Side-chain substitutions in a minibinder against Coxiella burnetii CBUD_2193

The binder covers a patch of the UPF0301 protein CBUD_2193 from Coxiella burnetii where helices and strands present hydrophobic side chains, bordered by histidines and charged residues. All structures and outcomes here come from computation rather than measurement, so the effects on binding may be mistaken.

Target sequence: MVKTNILSNHFLVAMPQLNDFTFTKAVIYVSQHDAKGALGIIINRPLALTLGKVLEHLNIEIAQPQIANHPVLMGGPIGQEHGFIVYEQESPQGAEILLSASKDMLDDIAKNKGPDDFLITLGYAGWEAGQLENEIARNDWLVVPFNRKILFETPLKSRWQKAAALIGVDINQLSGQIGHA

Starting binder, 66 residues: MKEIFKKLKEKDNPEIDKLLEKVEKKIEENPKLAKKAYRFLEKIPKLPKKEMPFALAILLAMLDEQ

Here is the predicted structure of the unmutated complex.
């Protein structure tokens, strides 16, 4: 159990009343959260872009067809020139979720020598000091503990409902309630 | 516009230079891409040098969708 308001390595699941075009029905993986703010990655918004197109321009040969068809996600409205590889790395203390923007890791992935599970995302969501806490307090987001299946395996279109279900919430039924989580 | 190509080529990185040449070529072949391409390129110098190839490949892939 996390004992603090530190929300790194958690999901934020957009409540139905959040009608912002960018974040409606979004699932966000929070990579950093501290007194200065937060950084997160939207994990359920595909772009028309595929990893194969990116690798082609880097002159990186692809070992497996499924690597070429790997989706590229819209990770957030800020810094869309920033491509991120979101991946799991094992350690003696358990698995960690890390972000990389290096070409070396793309090369490893293309050669089937990279991490077993990963996302490719462009951009990120950012919160200033106190902003995420205020948004949670006004019920914009459900806070959901990290689950690797949501991040890497659950189909993109199902992530919103499945993430809420991890804490016993049927998020489709909340849309009939007056604007609270 | 051309100032951003000069600034980025001062990084003295052959891989980055080759990617930039591809961007220039795409703009020459389809000038309507120039505004979108330059808006993206203006943000590249803020990135660490080792991340620039990934970002430029993203730009090229986006321009291909036109």
């Amino acid at each position: 159990m996390v004992k603090t308001n530190i929300l790194s390595n958690h999901f934020l699941v957009a409540m139905p009343q959040l009608n912002d075009f960018t974040f409606t029905k979004a699932v966000i993986y929070v990579s950093q959260h501290d007194a200065k703010g937060a950084l997160g990655i939207i994990i359920n918004r595909p772009l028309a872009l595929t990893l194969g197109k990116v690798l082609e321009h880097l002159n990186i040969e692809i070992a497996q067809p499924q690597i070429a068809n790997h989706p590229v996600l819209m990770g957030g409205p800020i810094g869309q020139e920033h491509g991120f590889i979101v991946y799991e790395q094992e350690s003696p203390q358990g698995a960690e979720i890390l972000l990389s923007a290096s070409k070396d890791m793309l090369d490893d992935i293309a050669k089937n020598k990279g991490p077993d599970d990963f996302l490719i995302t462009l951009g990120y969501a950012g919160w200033e000091a106190g902003q995420l806490e205020n948004e949670i307090a006004r019920n914009d987001w459900l806070v959901v503990p990290f689950n690797r299946k949501i991040l890497f395996e659950t189909p993109l279109k199902s992530r919103w409902q499945k993430a809420a279900a991890l804490i016993g919430v049927d998020i489709n039924q909340l849309s009939g309630q007056i604007g609270h989580a | 516009m051309k100032e951003i190509f000069k600034k980025l080529k001062e990084k003295d990185n052959p891989e980055i230079d080759k990617l930039l040449e591809k961007v220039e070529k795409k703009i020459e072949e389809n000038p309507k891409l120039a505004k979108k391409a330059y808006r993206f390129l203006e943000k590249i110098p803020k990135l660490p040098k080792k991340e620039m190839p990934f970002a430029l490949a993203i730009l090229l892939a986006m321009l291909d969708e036109q």

At the start, the binder's fourth helix lies across the patch, with its Phe54 against target Val54, Gly83, Ile85, Ala101 and Leu106. The second helix reaches target His57 and Lys103, while the third helix and the loop after it meet target Glu81 and His82. Each mutant is built on, and compared with, the current lead, initially this starting binder.

The first mutant has asparagine in place of Glu15, in the second helix, and lysine in place of Glu51, in the fourth. Predicted binding is weaker. Glu15 forms a salt bridge with target Lys103, whereas neutral asparagine makes no lasting contact, and Lys51 only grazes target Ala101, against which the glutamate rests. Removing negative charge near a target lysine is a plausible cause.

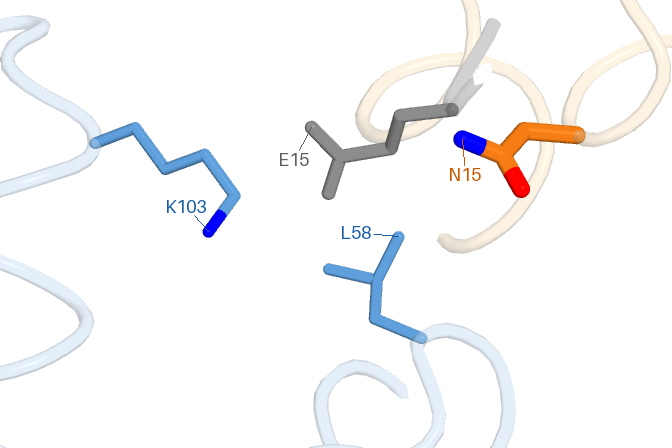
Asparagine in place of Glu15 near target Leu58 and Lys103, with the old side chain gray, the new one orange and target residues blue. Throughout, dashed lines are the polar contacts of just the one model drawn; the text counts only contacts that most of the models share.

Tyrosine in place of Phe54 and glutamate in place of Ala55, both in the fourth helix, make predicted binding much weaker. The tyrosine leaves target Val54, Gly83, Ile85 and Ala101, lying instead against Leu58, Lys103 and Leu106 and hydrogen bonding to Asp107. Glu55 bonds with target His82 and Lys103, while binder Glu15 loses its salt bridge. The new polar contacts apparently cannot make up for displacing the ring from its hydrophobic seat.

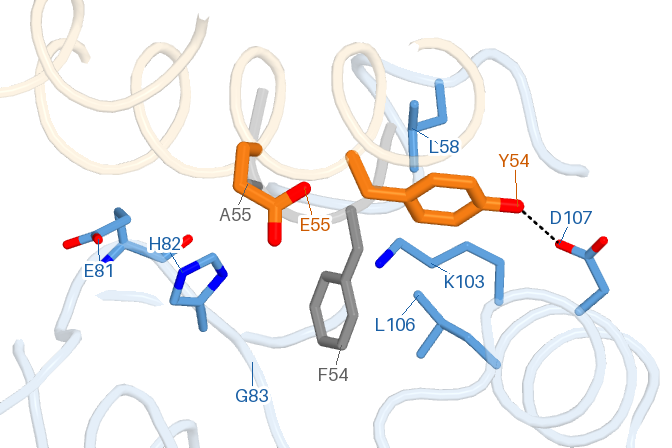
Tyrosine in place of Phe54 and glutamate in place of Ala55, with target Leu58, Glu81, His82, Lys103, Leu106 and Asp107.

With leucine in place of Lys22, in the second helix, and leucine in place of Phe54, predicted binding weakens. Leu22 cannot reproduce the lysine's hydrogen bond to the backbone of target His57. Leu54 retains only target Leu106 from the ring's partners, suggesting that it is too small for the site. Either loss could be responsible.

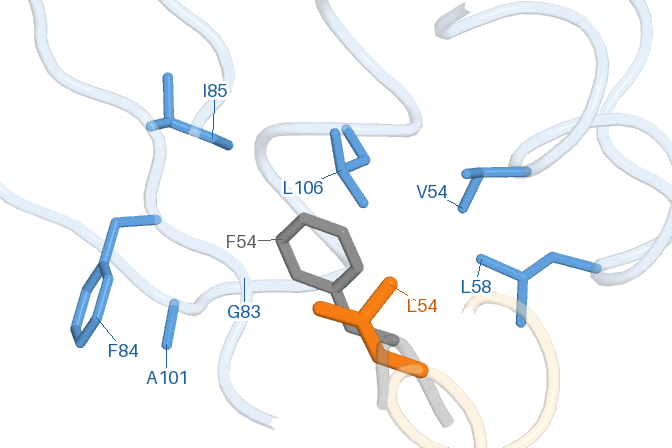
Leucine in place of Phe54, with target Val54, Gly83, Ile85, Ala101 and Leu106.

Another mutant pairs leucine in place of Lys22 with lysine in place of Leu47, in the loop before the fourth helix. Its predicted binding is also weaker. The bond to target His57 again disappears. Lys47 touches target Glu81 and hydrogen bonds to His82, but gives up the leucine's nonpolar contact with that histidine, which may be the more useful interaction.

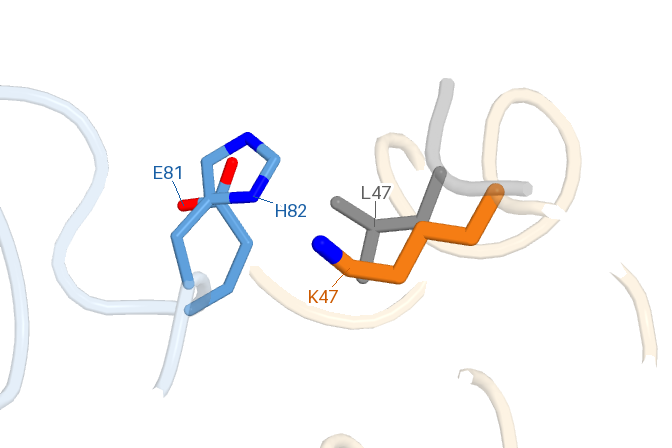
Lysine in place of Leu47, beside target Glu81 and His82.

Tyrosine in place of Phe40, in the third helix, and valine in place of Ile58, in the fourth, leave predicted binding about the same. Both aromatic rings rest on target Glu81, and the valine keeps the isoleucine's contact with target Leu122 while adding target Val54. These conservative substitutions are tolerated but not kept.

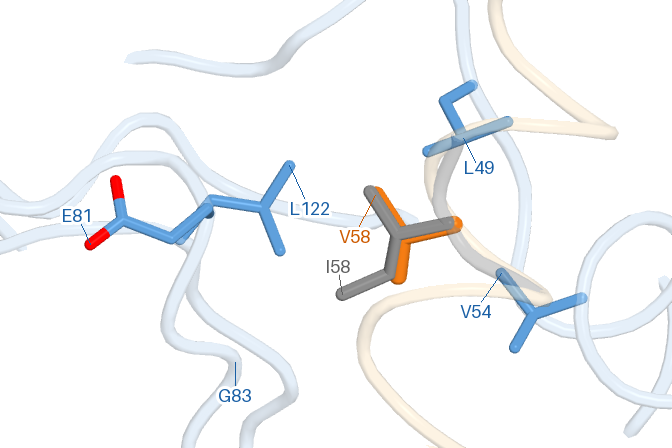
Valine in place of Ile58, with target Leu49, Val54 and Leu122.

A mutant with glutamine in place of Leu47 and tryptophan in place of Lys50, in the fourth helix, shows weaker predicted binding. Gln47 stays against target His82 and adds a hydrogen bond to the backbone of target Glu81. Trp50 finds no stable partner, whereas the lysine brushes target Ala101, Ser102 and Lys103. The contacts offer little explanation, although a polar residue at position 47 again accompanies a decline.

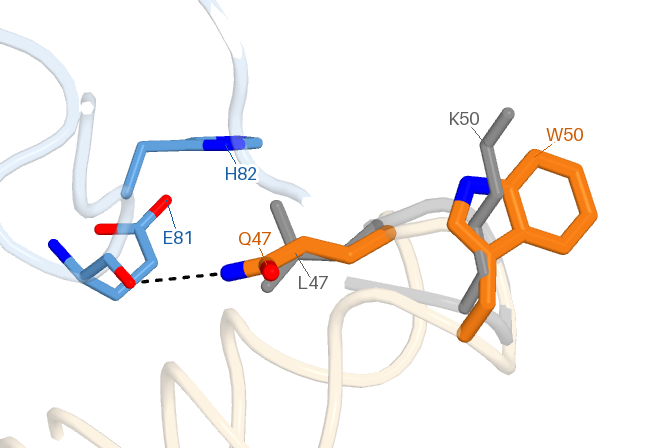
Glutamine in place of Leu47 and tryptophan in place of Lys50, with target Glu81 and His82.

Arginine in place of Lys18, in the second helix, and lysine in place of Met62, in the fourth, give stronger predicted binding. Lys18 has no lasting target contact, but the longer arginine hydrogen bonds to the backbone of target His57 and lies against target Asn59. Binder Lys22 shifts from that backbone to the histidine's side chain. Position 62 remains marginal, so the arginine is the likelier contributor, though it is not tested alone. This mutant becomes the current lead.

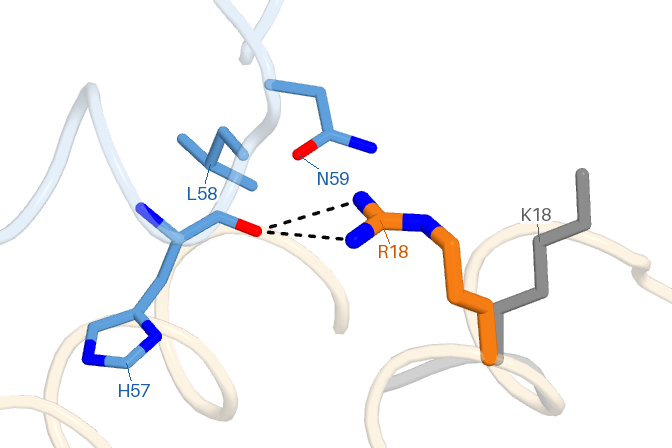
Arginine in place of Lys18, with target His57, Leu58 and Asn59.

When glutamate in place of Ala55 is combined with tyrosine in place of Asp64, both in the fourth helix, predicted binding is far weaker. The complex cannot be modelled reliably, so the new contacts are unknown. Tyrosine removes the carboxylate that bonds with target Lys53 and His57, and glutamate puts a negative charge where the alanine skims target Glu81, which could repel it.

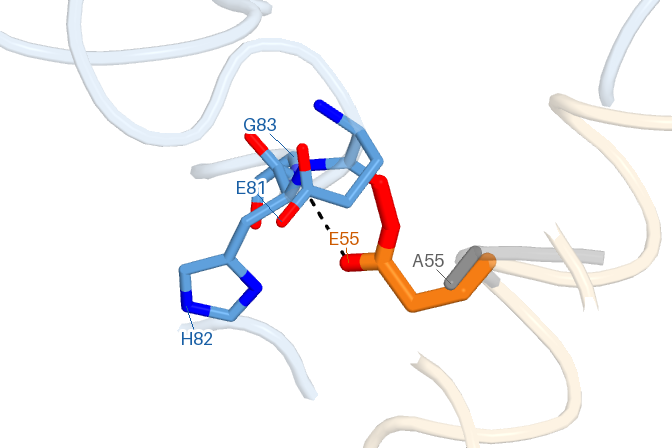
Glutamate in place of Ala55, with target Glu81, His82 and Gly83.

Aspartate in place of Asn13, in a loop, and phenylalanine in place of Ile16, in the second helix, weaken predicted binding. Neither position holds a target contact before or after, so the interface does not explain the result. An effect on the binder's own fold is possible.

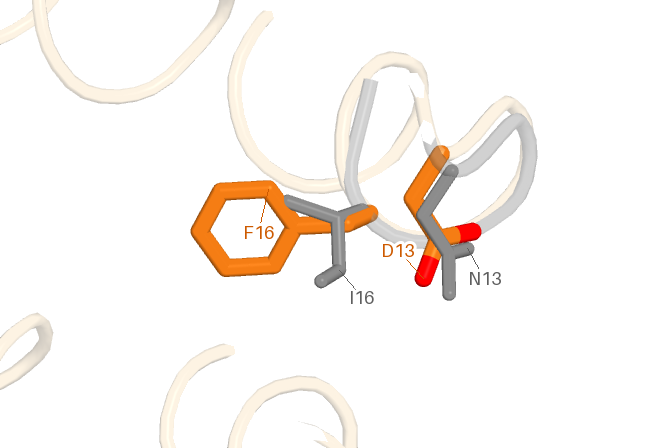
Aspartate in place of Asn13 and phenylalanine in place of Ile16, with no target residue near enough to show.

The next mutant carries isoleucine in place of Pro45, in the third helix, and phenylalanine in place of Leu47. Predicted binding is stronger. Where leucine touches only target His82, the broader ring covers Glu81 as well, and binder Ala61 settles against target Leu49. A large nonpolar face seems to suit this target loop. Position 45 stays clear of the target, although replacing a helical proline could help indirectly. Both substitutions enter the current lead.

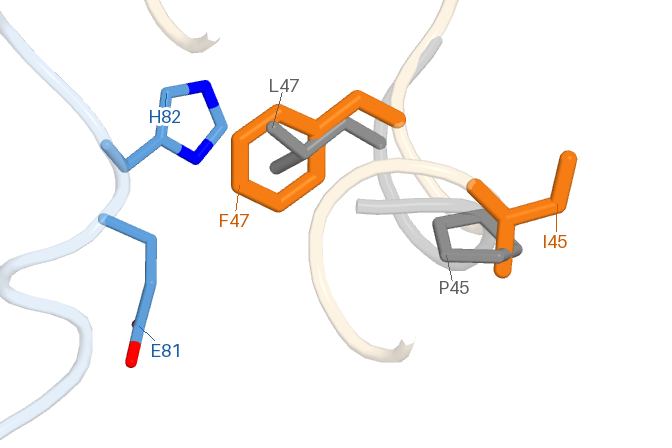
Phenylalanine in place of Leu47 and isoleucine in place of Pro45, with target Glu81 and His82.

Proline in place of Met1, at the amino terminus, and serine in place of Ile58 produce little change in predicted binding. Position 1 stays off the interface, and serine still touches target Leu122. Binder Phe54 gains target Phe84 and binder Lys62 gains Leu122, perhaps compensating for the smaller side chain, while binder Lys43 loses a salt bridge to target Glu81. Neither substitution is retained.

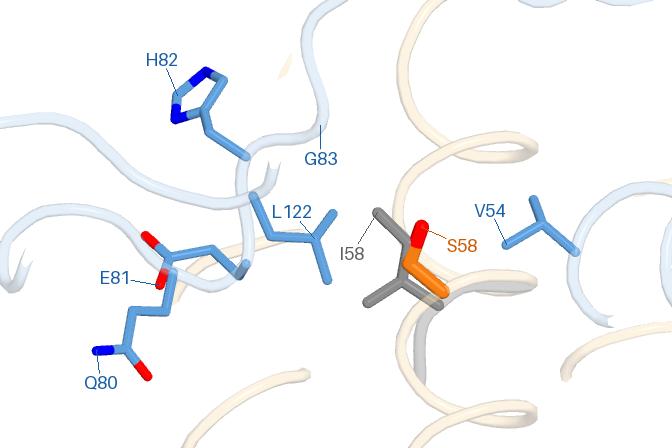
Serine in place of Ile58, with target Val54, Gly83 and Leu122.

With leucine in place of Phe40 and leucine in place of Ala55, the binder is predicted to bind more weakly. Leu40 hardly reaches target Glu81. Leu55 presses against target Glu81 and His82, but binder Ala57 loses target Val54. Extra bulk at position 55 may keep the helix from seating closely.

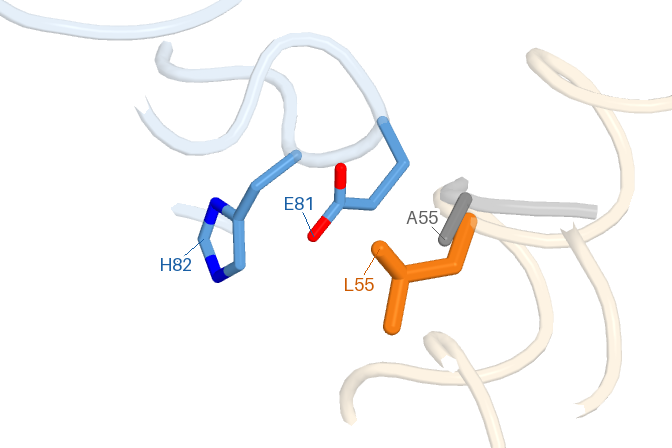
Leucine in place of Ala55, beside target Glu81 and His82.

Alanine in place of Lys26, in the second helix, and alanine in place of Glu65, in the fourth, leave predicted binding essentially unchanged. The lysine only brushes target His57 and the glutamate target Ala48 and Leu49, while the alanines make no lasting contact. These glancing contacts appear dispensable, and the current lead stands.

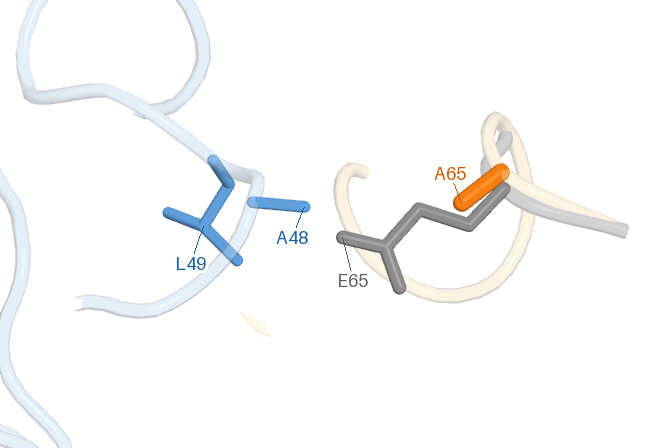
Alanine in place of Glu65, near target Ala48 and Leu49.

Leucine in place of Glu15, together with leucine in place of Phe40, yields weaker predicted binding. Leu15 still lies against target Lys103 but cannot form the salt bridge, and binder Lys22 loses its bond to target His57. Leu40 again only grazes target Glu81. Taken with the earlier asparagine, this suggests that charge matters at position 15.

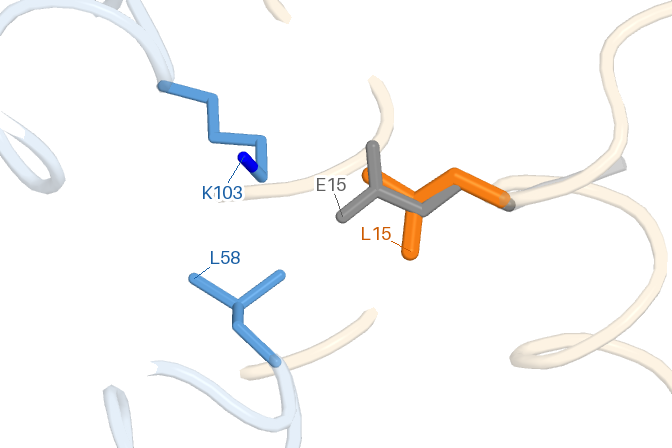
Leucine in place of Glu15, with target Leu58 and Lys103.

In the second helix, phenylalanine in place of Leu19 and arginine in place of Lys22 weaken predicted binding. Phe19 turns a slight touch on target Leu58 into a firm contact, and Arg22 bonds to both the side chain and the backbone of target His57. However, binder Arg18 loses its hold on target His57 and Asn59, so the arginines may compete for the same site.

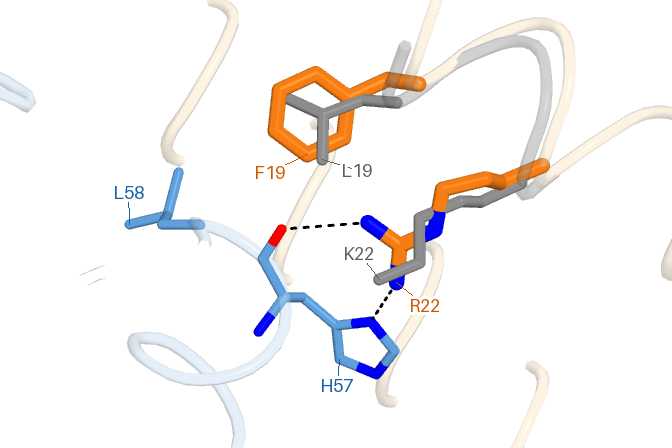
Arginine in place of Lys22 and phenylalanine in place of Leu19, with target His57 and Leu58.

For valine in place of Ala55 and histidine in place of Lys62, predicted binding is much weaker. Valine, like alanine, scarcely meets target Glu81, and His62 lies against target Leu49 where the lysine skirts Gln80 and Leu122. These contacts do not account for so large a drop. Every mutant that enlarges Ala55 fares worse, however, which hints at limited room there.

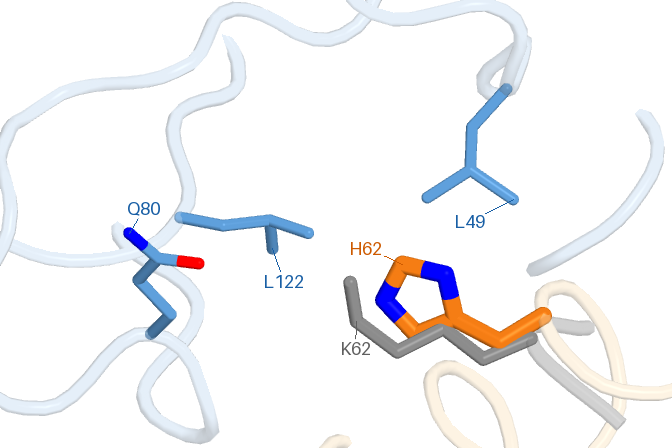
Histidine in place of Lys62, with target Leu49, Gln80 and Leu122.

Isoleucine in place of Lys11, in the first helix, and alanine in place of Phe40 strengthen predicted binding. Position 11 has no lasting target contact with either residue, and Ala40 largely gives up the ring's contact with target Glu81. Binder Lys62 gains a hydrogen bond to the backbone of target Gln80, but that bond also appears in the weaker mutant with leucines at positions 40 and 55, so the cause remains unclear. Both substitutions are carried forward.

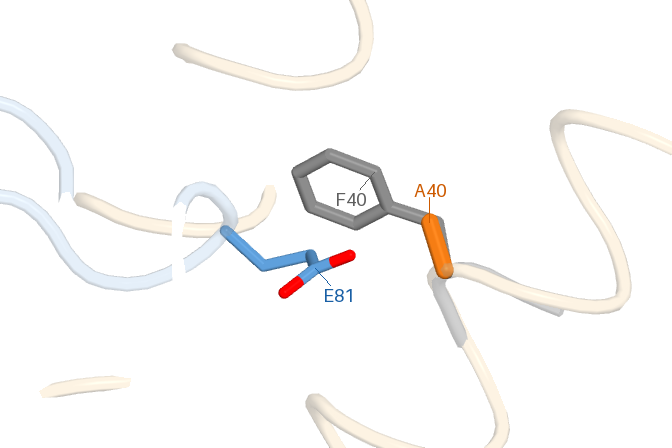
Alanine in place of Phe40, near target Glu81.

This mutant is the best design overall, with a confidently modelled interface and far stronger predicted binding than the starting binder. Its new residues are Ile11, Arg18, Ala40, Ile45, Phe47 and Lys62.

Final binder: MKEIFKKLKEIDNPEIDRLLEKVEKKIEENPKLAKKAYRALEKIIKFPKKEMPFALAILLAKLDEQ

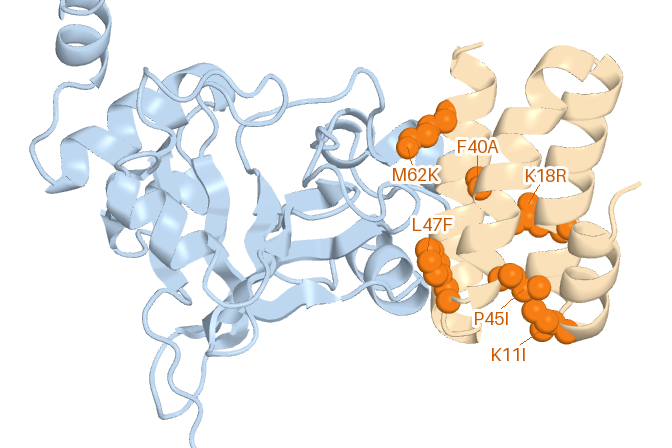
The final complex, with the target pale blue, the binder pale orange and the side chains that differ from the start as orange spheres.

Because every mutant carries two substitutions, the preferences at single positions are inferences. The predictions favor a fourth helix that seats Phe54 among target Val54, Gly83, Ile85, Ala101 and Leu106, with a small alanine at position 55. Binder Ala57, Leu60 and Ala61 extend this nonpolar face, while position 58 tolerates valine or serine. Around it, they favor a nonpolar ring at position 47 over target Glu81 and His82, and an acidic side chain at position 15 facing target Lys103. Target His57 is best served by hydrogen bonds from Arg18, Lys22 and Asp64, and the target's Gln80 backbone is met by Lys62. Position 40 needs no aromatic ring, although both mutants with leucine there fare worse. The predictions argue against tyrosine or leucine at position 54, larger residues at 55, polar residues at 47, neutral residues at 15, and new contacts that displace those already holding target His57.